# Fitting a nanobody to a RelE/ParE family toxin

This site mixes aromatic and aliphatic side chains with charged ones, so a binder has to cover greasy surface without cutting the charges off from water or a partner. The target is a type II toxin-antitoxin system RelE/ParE family toxin from Alphaproteobacteria, possibly one domain of it, and the binder is a nanobody. Every structure and binding change here is computed, not measured.

Target: MALPLVSSFSYYGESDAGAIKSDVKNTYDAGTSRLKARTLSRLKILAGLPRSQWHEGYFKKLSGACEGLWEIRFEADNVQQRPLGFHISDSEFVILYWAREKGDKFVPKKACEIALRRKAQVLNNGNLKHALWLALE

Starting nanobody: QVQLVETGGGLVQAGGSLRLSCATSGFTFSENPMGWYRQAPGKERELVASITSRGRARYADSVKGRFTISRDNAKNTISLEMNSLKPDDTAVYYCNIIEDFFGRAKNWGQGTQVTVSS

Backbone model:
């Protein structure tokens, strides 16, 4: 049985009177044009492939203290970018926290703890995730 | 210069339906993703439905199953069919080009008021 394509991405954020507060959005907005372009390119590639074909250089399942999470992988701004998230359904991936990696360790060190807490929150409250409006074509 | 003209709003009772329309000009409509946004008093404008240039639609959770976005590339228009309306849907509705990843947009029209009475 083939899994459906991931057709949508979402991100963690707290909504207050329609305003979304999100460090995921803030990290993206603070990035250079290159970071923004590589983020979009990586997400479009992942959305264009069945999950069985997601290459580990692009997307990796985490283990140990980070069990339950996946990382999206790319280089930008001279840093290994590691947005962390999970599949909330067969077709939707939620970015929970934008980590970076240095010396094979996450920065900040508590990145997985933060992401796992947010995973639990999103599963209990759908108002804590918001659509990324990726032009998937 | 981008122009966006929203029509079709009005007063409707809860459970009712409305169809909004958006006439556009000043850009290459068929190449751009489009969206419907709404703004209730005291709140930020929010994207509630989007449609890609190829016609793939996406909806905010609050309207999924009740609203349908569509586009007509030959006429440079988009529409929003709104069913099972609730008082919480009361807002000024705007169409626009979706400019980025987080659903932000530029160049707003006047919008069209939708008021849903209980």
């Amino acid at each position: 049985m083939a899994l459906p394509l991931v057709s949508s991405f979402s991100y963690y954020g707290e909504s207050d009177a329609g305003a979304i507060k999100s460090d995921v959005k803030n990290t993206y907005d603070a990035g250079t044009s290159r970071l923004k372009a590589r983020t979009l390119s990586r997400l479009k590639i992942l959305a264009g492939l069945p999950r069985s074909q997601w290459h580990e250089g692009y997307f990796k399942k985490l283990s140990g203290a980070c069990e339950g999470l996946w990382e999206i992988r790319f280089e930008a701004d001279n840093v290994q970018q590691r947005p962390l998230g999970f599949h909330i359904s067969d077709s939707e991936f939620v970015i929970l926290y934008w980590a970076r990696e240095k010396g094979d360790k996450f920065v900040p060190k508590k990145a997985c703890e933060i992401a796992l807490r947010r995973k639990a929150q999103v599963l209990n409250n759908g108002n804590l995730k918001h659509a990324l409006w990726l032009a998937l074509e | 210069q981008v122009q966006l003209v929203e029509t079709g709003g009005g007063l409707v009772q809860a459970g009712g339906s409305l169809r909004l329309s958006c006439a556009t000009s000043g850009f290459t409509f068929s190449e751009n993703p489009m969206g419907w946004y709404r703004q209730a008093p005291g709140k930020e404008r929010e994207l509630v439905a989007s449609i890609t240039s190829r016609g793939r639609a996406r909806y905010a959770d609050s309207v999924k199953g009740r609203f349908t976005i569509s586009r007509d590339n030959a006429k440079n228009t988009i529409s929003l069919e709104m069913n099972s309306l609730k008082p919480d849907d009361t807002a000024v509705y705007y169409c626009n080009i979706i400019e980025d990843f987080f659903g932000r947009a530029k160049n707003w029209g006047q919008g069209t008021q939708v008021t849903v009475s209980s």

Numbering is sequential along each chain, not an antibody scheme. Each variant is built on the working design, the best so far, and replaces it only if predicted to bind better.

## 1. Tyr59Trp and Asp100Phe

Incorporating Tyr59Trp in CDR2 and Asp100Phe in CDR3 is predicted to reduce affinity sharply. Both original residues only graze the target's Trp133, and the variant has no reliable placement. The extra bulk may disturb the loops, but neither change can be singled out.

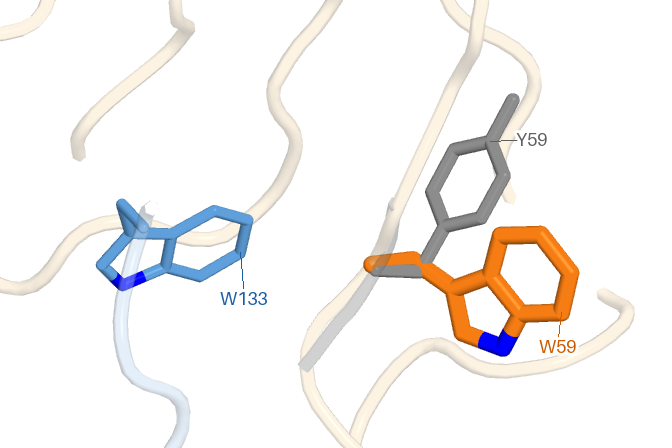
Tyr59Trp near target Trp133, laid onto the earlier design's pose, with the old side chain gray, the new one orange and the target blue. Here and below, any dashes link polar atoms that lie close in one sampled model; only those that persist from model to model count as bonds in the text.

## 2. Glu31Ile

If we introduce Glu31Ile in CDR1, we expect roughly steady binding. Neither side chain keeps contact with the target, so swapping charge for grease probably has little to act on. Glu31 stays.

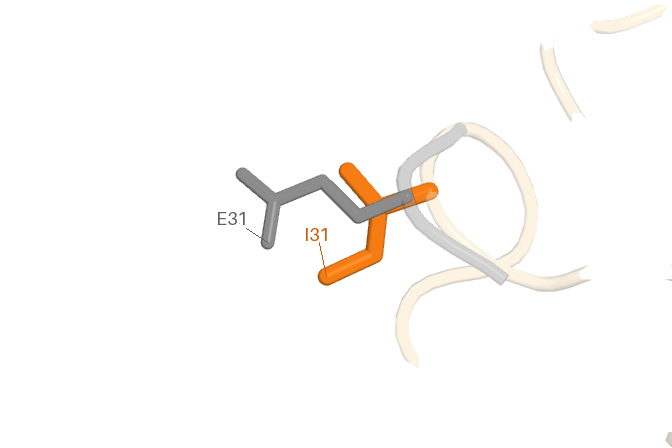
Glu31Ile, with no target residue close enough to draw.

## 3. Arg56Ser

Modeling suggests that with Arg56Ser in CDR2, the binder about retains its affinity. Arginine and serine both just brush the target's Leu136, so the long, positive side chain seems dispensable. The working design is unchanged.

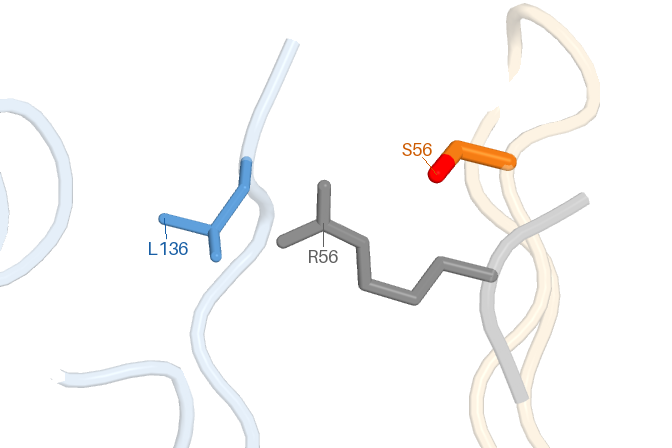
Arg56Ser beside target Leu136.

## 4. Thr52Tyr and Gly103Glu

The predicted effect of Thr52Tyr in CDR2 and Gly103Glu in CDR3 is a large reduction in binding. Thr52 rests against the target's Glu137 and Gly103 skims its Trp133, whereas the variant finds no convincing fit. Either larger side chain could crowd the interface.

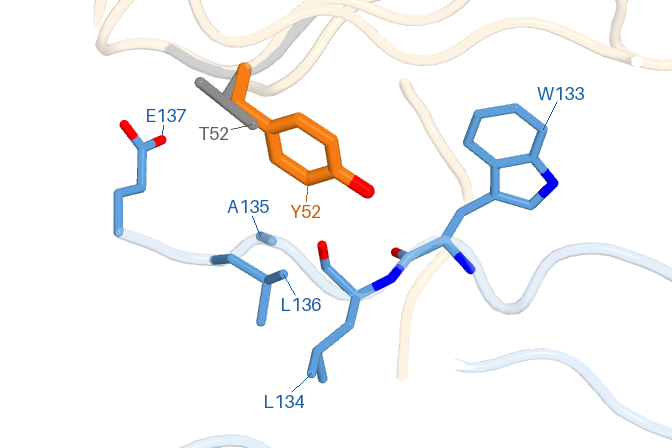
Thr52Tyr on the earlier design's pose, with target residues Trp133 to Glu137.

## 5. Gly103Ala

Incorporating Gly103Ala alone should, by prediction, cut affinity heavily. Glycine hardly meets the target's Trp133, yet one added methyl leaves the binding mode uncertain. I infer that CDR3 needs either the space or a backbone conformation that glycine adopts most easily.

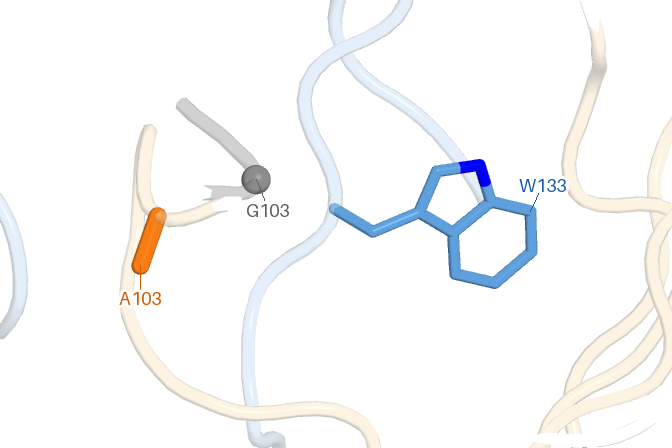
Gly103Ala near target Trp133.

## 6. Ile98Tyr and Arg104Trp

If we introduce Ile98Tyr and Arg104Trp, both in CDR3, the model gives much looser binding. Ile98 has no lasting target contact, while Arg104 forms a salt bridge with the target's Asp29. The variant cannot be placed reliably. Losing that charge pair is a plausible cause, though Tyr98 may contribute.

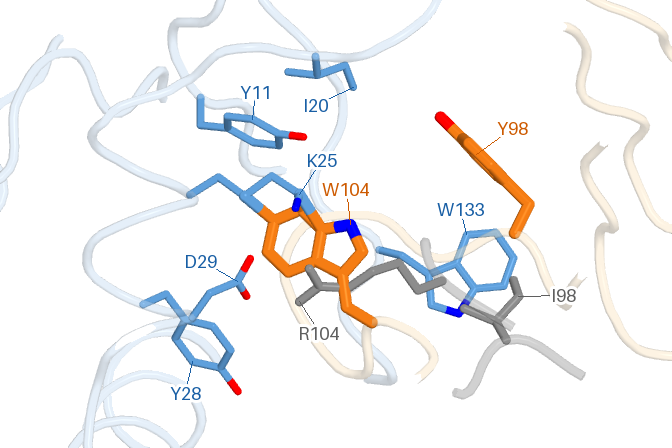
Arg104Trp and Ile98Tyr, with target Tyr11, Ile20, Lys25, Tyr28, Asp29 and Trp133.

## 7. Ser50Gly and Phe101Arg

Modeling suggests that with Ser50Gly in CDR2 and Phe101Arg in CDR3, the binder loses affinity. Ser50 lies against the target's Trp133. Phe101 nestles among the target's Tyr28, Thr39, Leu40, Leu43, Leu132 and Leu134, and hydrogen-bonds to Trp133 backbone to backbone.

No dependable pose remains. Burying a charge among leucines is likely costly, but the changes are not tested separately.

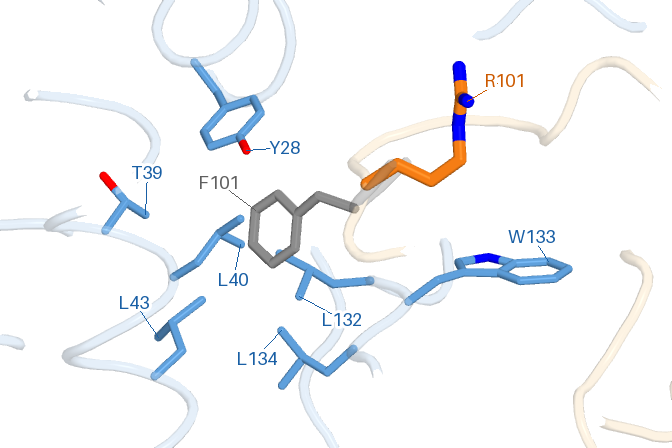
Phe101Arg among target Tyr28, Thr39, Leu40, Leu43 and Leu132 to Leu134.

## 8. Phe102Leu

The computed effect of Phe102Leu in CDR3 is a steep drop in binding. The phenyl ring sits against the target's Tyr11, Lys25, Tyr28 and Leu132, and with leucine the pose becomes uncertain. Hydrophobicity alone seems insufficient, perhaps because a flat ring suits the neighboring tyrosines better.

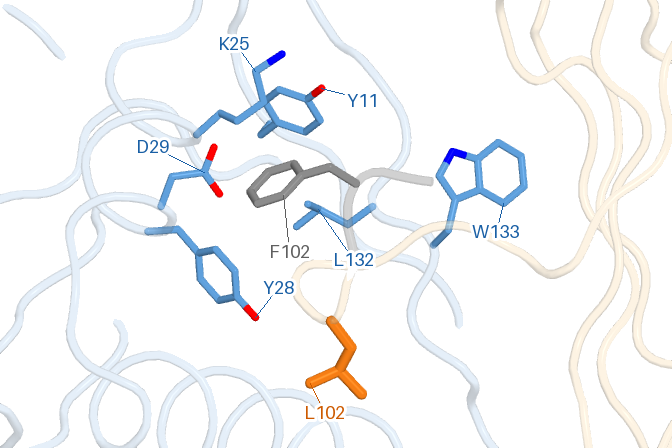
Phe102Leu on the earlier design's pose, with target Tyr11, Lys25, Tyr28, Asp29, Leu132 and Trp133.

## 9. Phe102Tyr

Incorporating Phe102Tyr is predicted to reduce affinity greatly. The ring survives, but its contacts with the target's tyrosines can no longer be assigned with confidence. The added hydroxyl may lack room or a hydrogen-bonding partner.

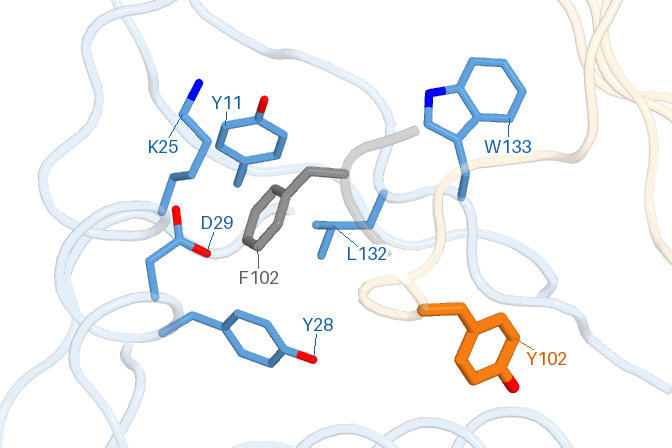
Phe102Tyr on the earlier design's pose, near target Tyr11, Lys25, Tyr28 and Leu132.

## 10. Phe102Arg

If we introduce Phe102Arg, we expect far looser binding, with no settled pose. Arginine can stack on aromatics, but here it would bring positive charge near the target's Lys25. Taken with leucine and tyrosine, this suggests a pocket selective for both shape and nonpolar character.

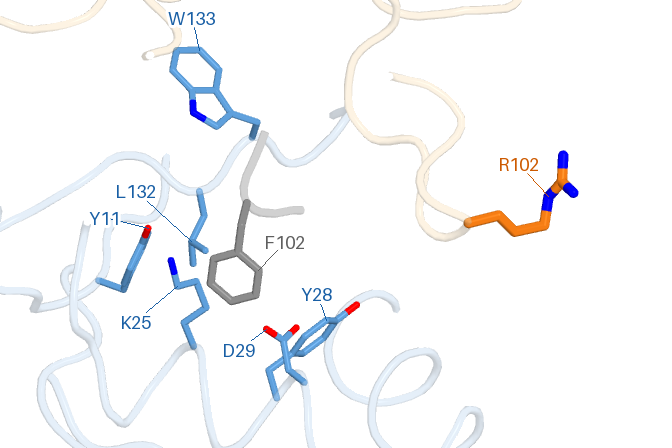
Phe102Arg on the earlier design's pose, near target Tyr11, Lys25, Tyr28 and Asp29.

## 11. Gly103Asn

Modeling suggests that with Gly103Asn, the binder loses much of its affinity. Glycine's light touch on the target's Trp133 gives way to an uncertain placement. Asparagine often tolerates glycine-like backbone angles, so this result and alanine's hint that any side chain is unwelcome.

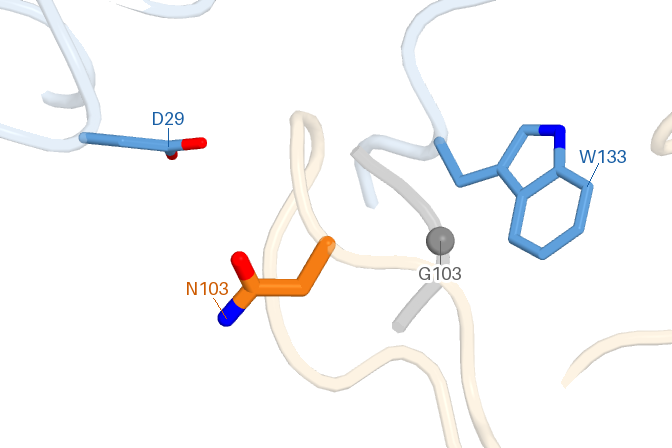
Gly103Asn near target Asp29 and Trp133.

## 12. Ser50Tyr

The predicted effect of Ser50Tyr is a reduction in binding. Serine fits against the target's Trp133, while the tyrosine variant has no trustworthy pose. A large, rigid ring may not fit beside that indole.

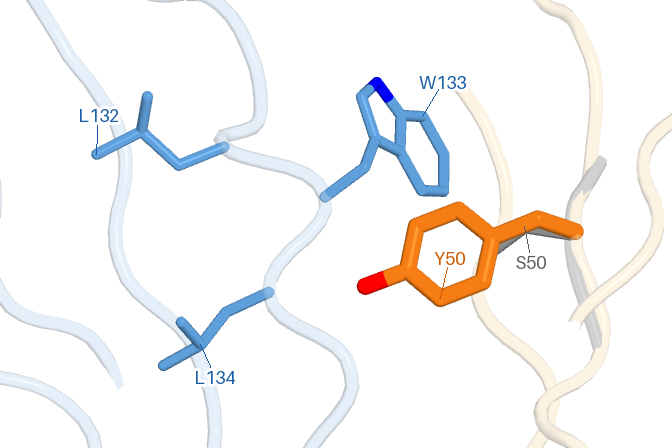
Ser50Tyr on the earlier design's pose, with target Leu132, Trp133 and Leu134.

## 13. Arg56Gly

Incorporating Arg56Gly is predicted to boost affinity, and it joins the working design. The faint contact with the target's Leu136 disappears, so contacts do not explain the gain. Since serine also removes the charge but is neutral in effect, glycine's backbone freedom may be what helps CDR2.

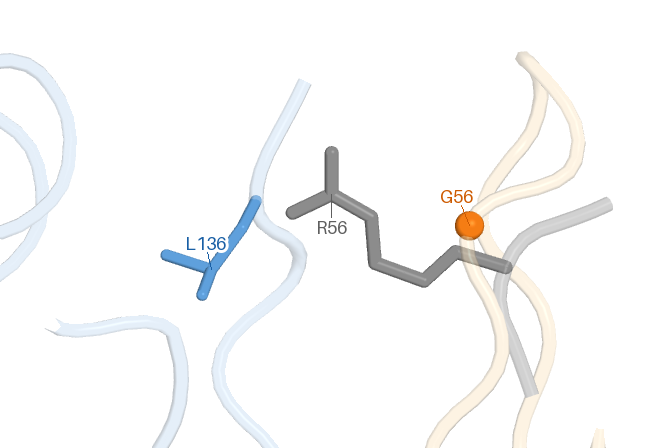
Arg56Gly beside target Leu136.

## 14. Thr52Leu and Arg104Ala

If we introduce Thr52Leu and Arg104Ala, the model gives much looser binding and no clear pose. In the working design, Thr52 touches the target's Ala135 and Glu137, and Arg104 pairs with its Asp29. The variant removes a hydroxyl beside one acid and the counter-charge to the other, and either could matter.

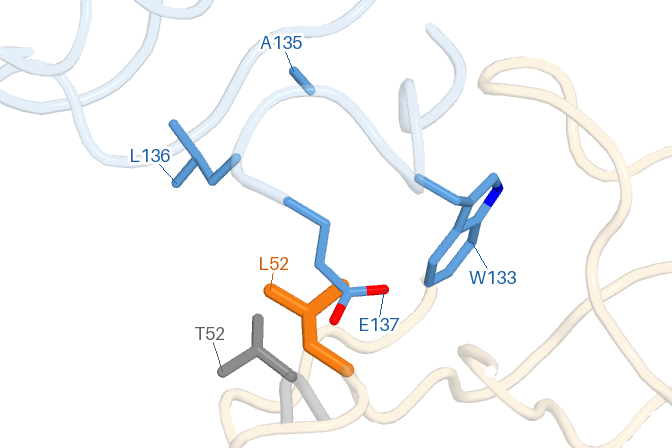
Thr52Leu with target Trp133, Ala135, Leu136 and Glu137.

## 15. Arg54Ala and Phe101Asn

Modeling suggests that with Arg54Ala in CDR2 and Phe101Asn, the binder loses a great deal of affinity. Arg54 leans on the target's Glu137 and Phe101 fills the leucine-lined patch, but the variant cannot be positioned with confidence. A small amide seems a poor substitute for that ring, though losing arginine may also count.

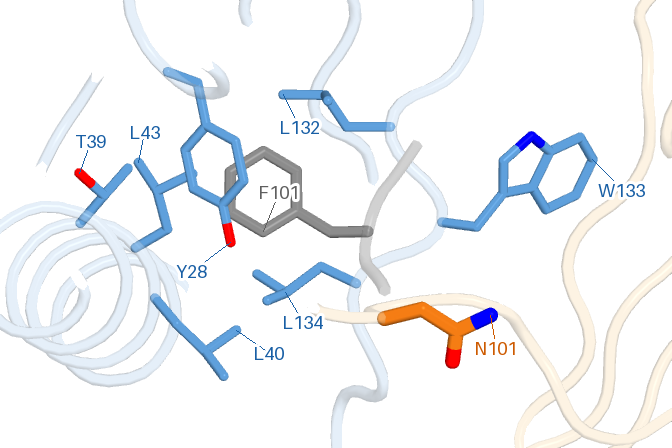
Phe101Asn on the earlier design's pose, among target Tyr28, Thr39, Leu40, Leu43 and Leu132 to Leu134.

## 16. Pro33Tyr

The computed effect of Pro33Tyr in CDR1 is a reduction in binding. Proline only skims the target's Ala135, whereas tyrosine hydrogen-bonds to its Glu137. The contacts do not account for the loss, a reminder that a new hydrogen bond need not be a net gain.

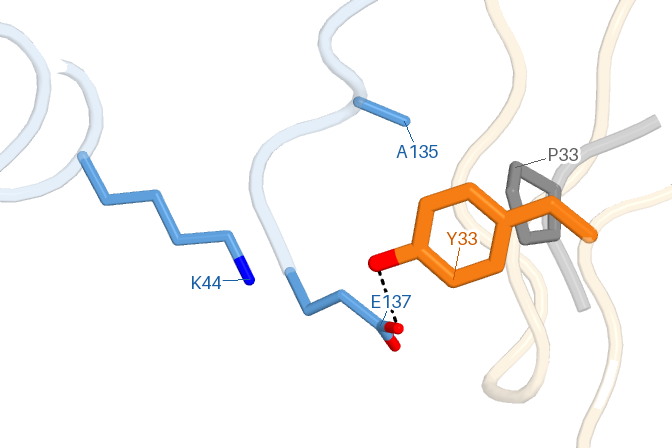
Pro33Tyr near target Lys44, Ala135 and Glu137.

## 17. Ser50Leu

Incorporating Ser50Leu is predicted to boost affinity, and it is carried forward. Like serine, leucine lies against the target's Trp133. It probably covers the indole better while remaining smaller and more adaptable than tyrosine.

Elsewhere, the binder's Phe101 gains contact with Trp133, and framework Glu44 hydrogen-bonds to target Ser15. Binder Arg58 lets go of target Ser8 and the Phe9 backbone, and binder Asp61 loses its salt bridge to target Lys129, so the gain may not be purely local.

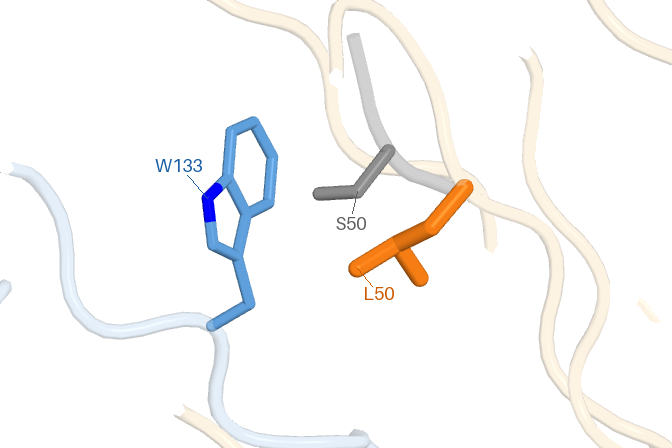
Ser50Leu against target Trp133.

## 18. Asn32Lys and Pro33Tyr

If we introduce Asn32Lys and Pro33Tyr together in CDR1, we expect tighter binding, and both are kept. Position 32 makes no steady contact before or after. Position 33 goes from none to grazing the target's Lys44 and Glu137. Binder Arg58 gains a hydrogen bond to the target's Leu134 backbone, while binder Glu44 loses its bond to Ser15.

Pro33Tyr alone was unfavorable before Leu50 arrived, so Lys32, the new background or both may make the difference.

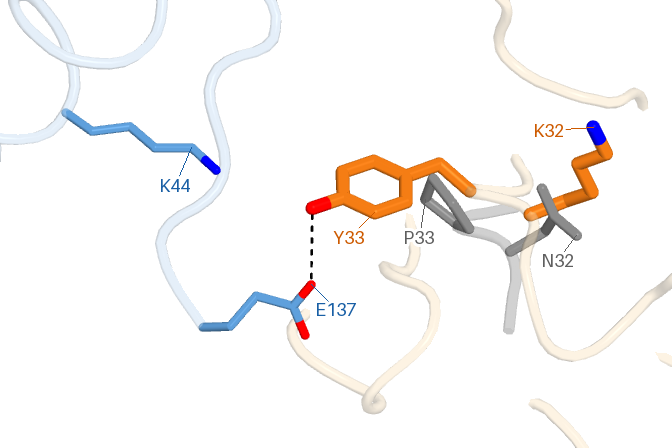
Pro33Tyr and Asn32Lys, with target Lys44 and Glu137.

## The resulting design

The best design overall carries Asn32Lys, Pro33Tyr, Ser50Leu and Arg56Gly. It is predicted to bind far better than the start, with moderate confidence in the interface.

Final nanobody: QVQLVETGGGLVQAGGSLRLSCATSGFTFSEKYMGWYRQAPGKERELVALITSRGGARYADSVKGRFTISRDNAKNTISLEMNSLKPDDTAVYYCNIIEDFFGRAKNWGQGTQVTVSS

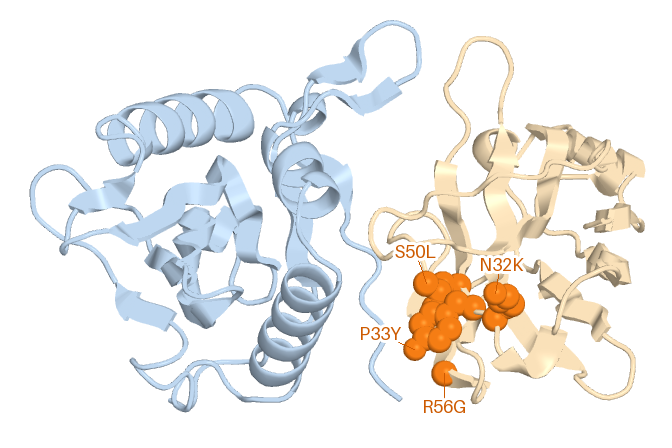
The final complex, target pale blue and binder pale orange, with side chains that differ from the start as orange spheres.

## What this target wants

The predictions favor a Phe101-Phe102-Gly103 motif in the binder's CDR3. Phe101 covers the target's leucine-rich patch and bonds to the Trp133 backbone, although it is only changed alongside other residues. The evidence is more direct for Phe102, against the target's tyrosines, and for Gly103, where every substitution is unfavorable.

They also favor a medium aliphatic side chain at binder position 50, joining Leu47, Arg58 and Ala60 around target Trp133, and glycine at 56. At the polar edges, binder Thr52 and Arg54 engage target Glu137, and binder Arg104 pairs with target Asp29 despite the like charge of nearby Lys25. These look worth keeping, though none is tested alone. Lys32 and Tyr33 are supported only as a pair, with Leu50 present.

Avoid tyrosine at 50, replacements for Phe102, side chains at 103 and, more tentatively, polar residues at 101.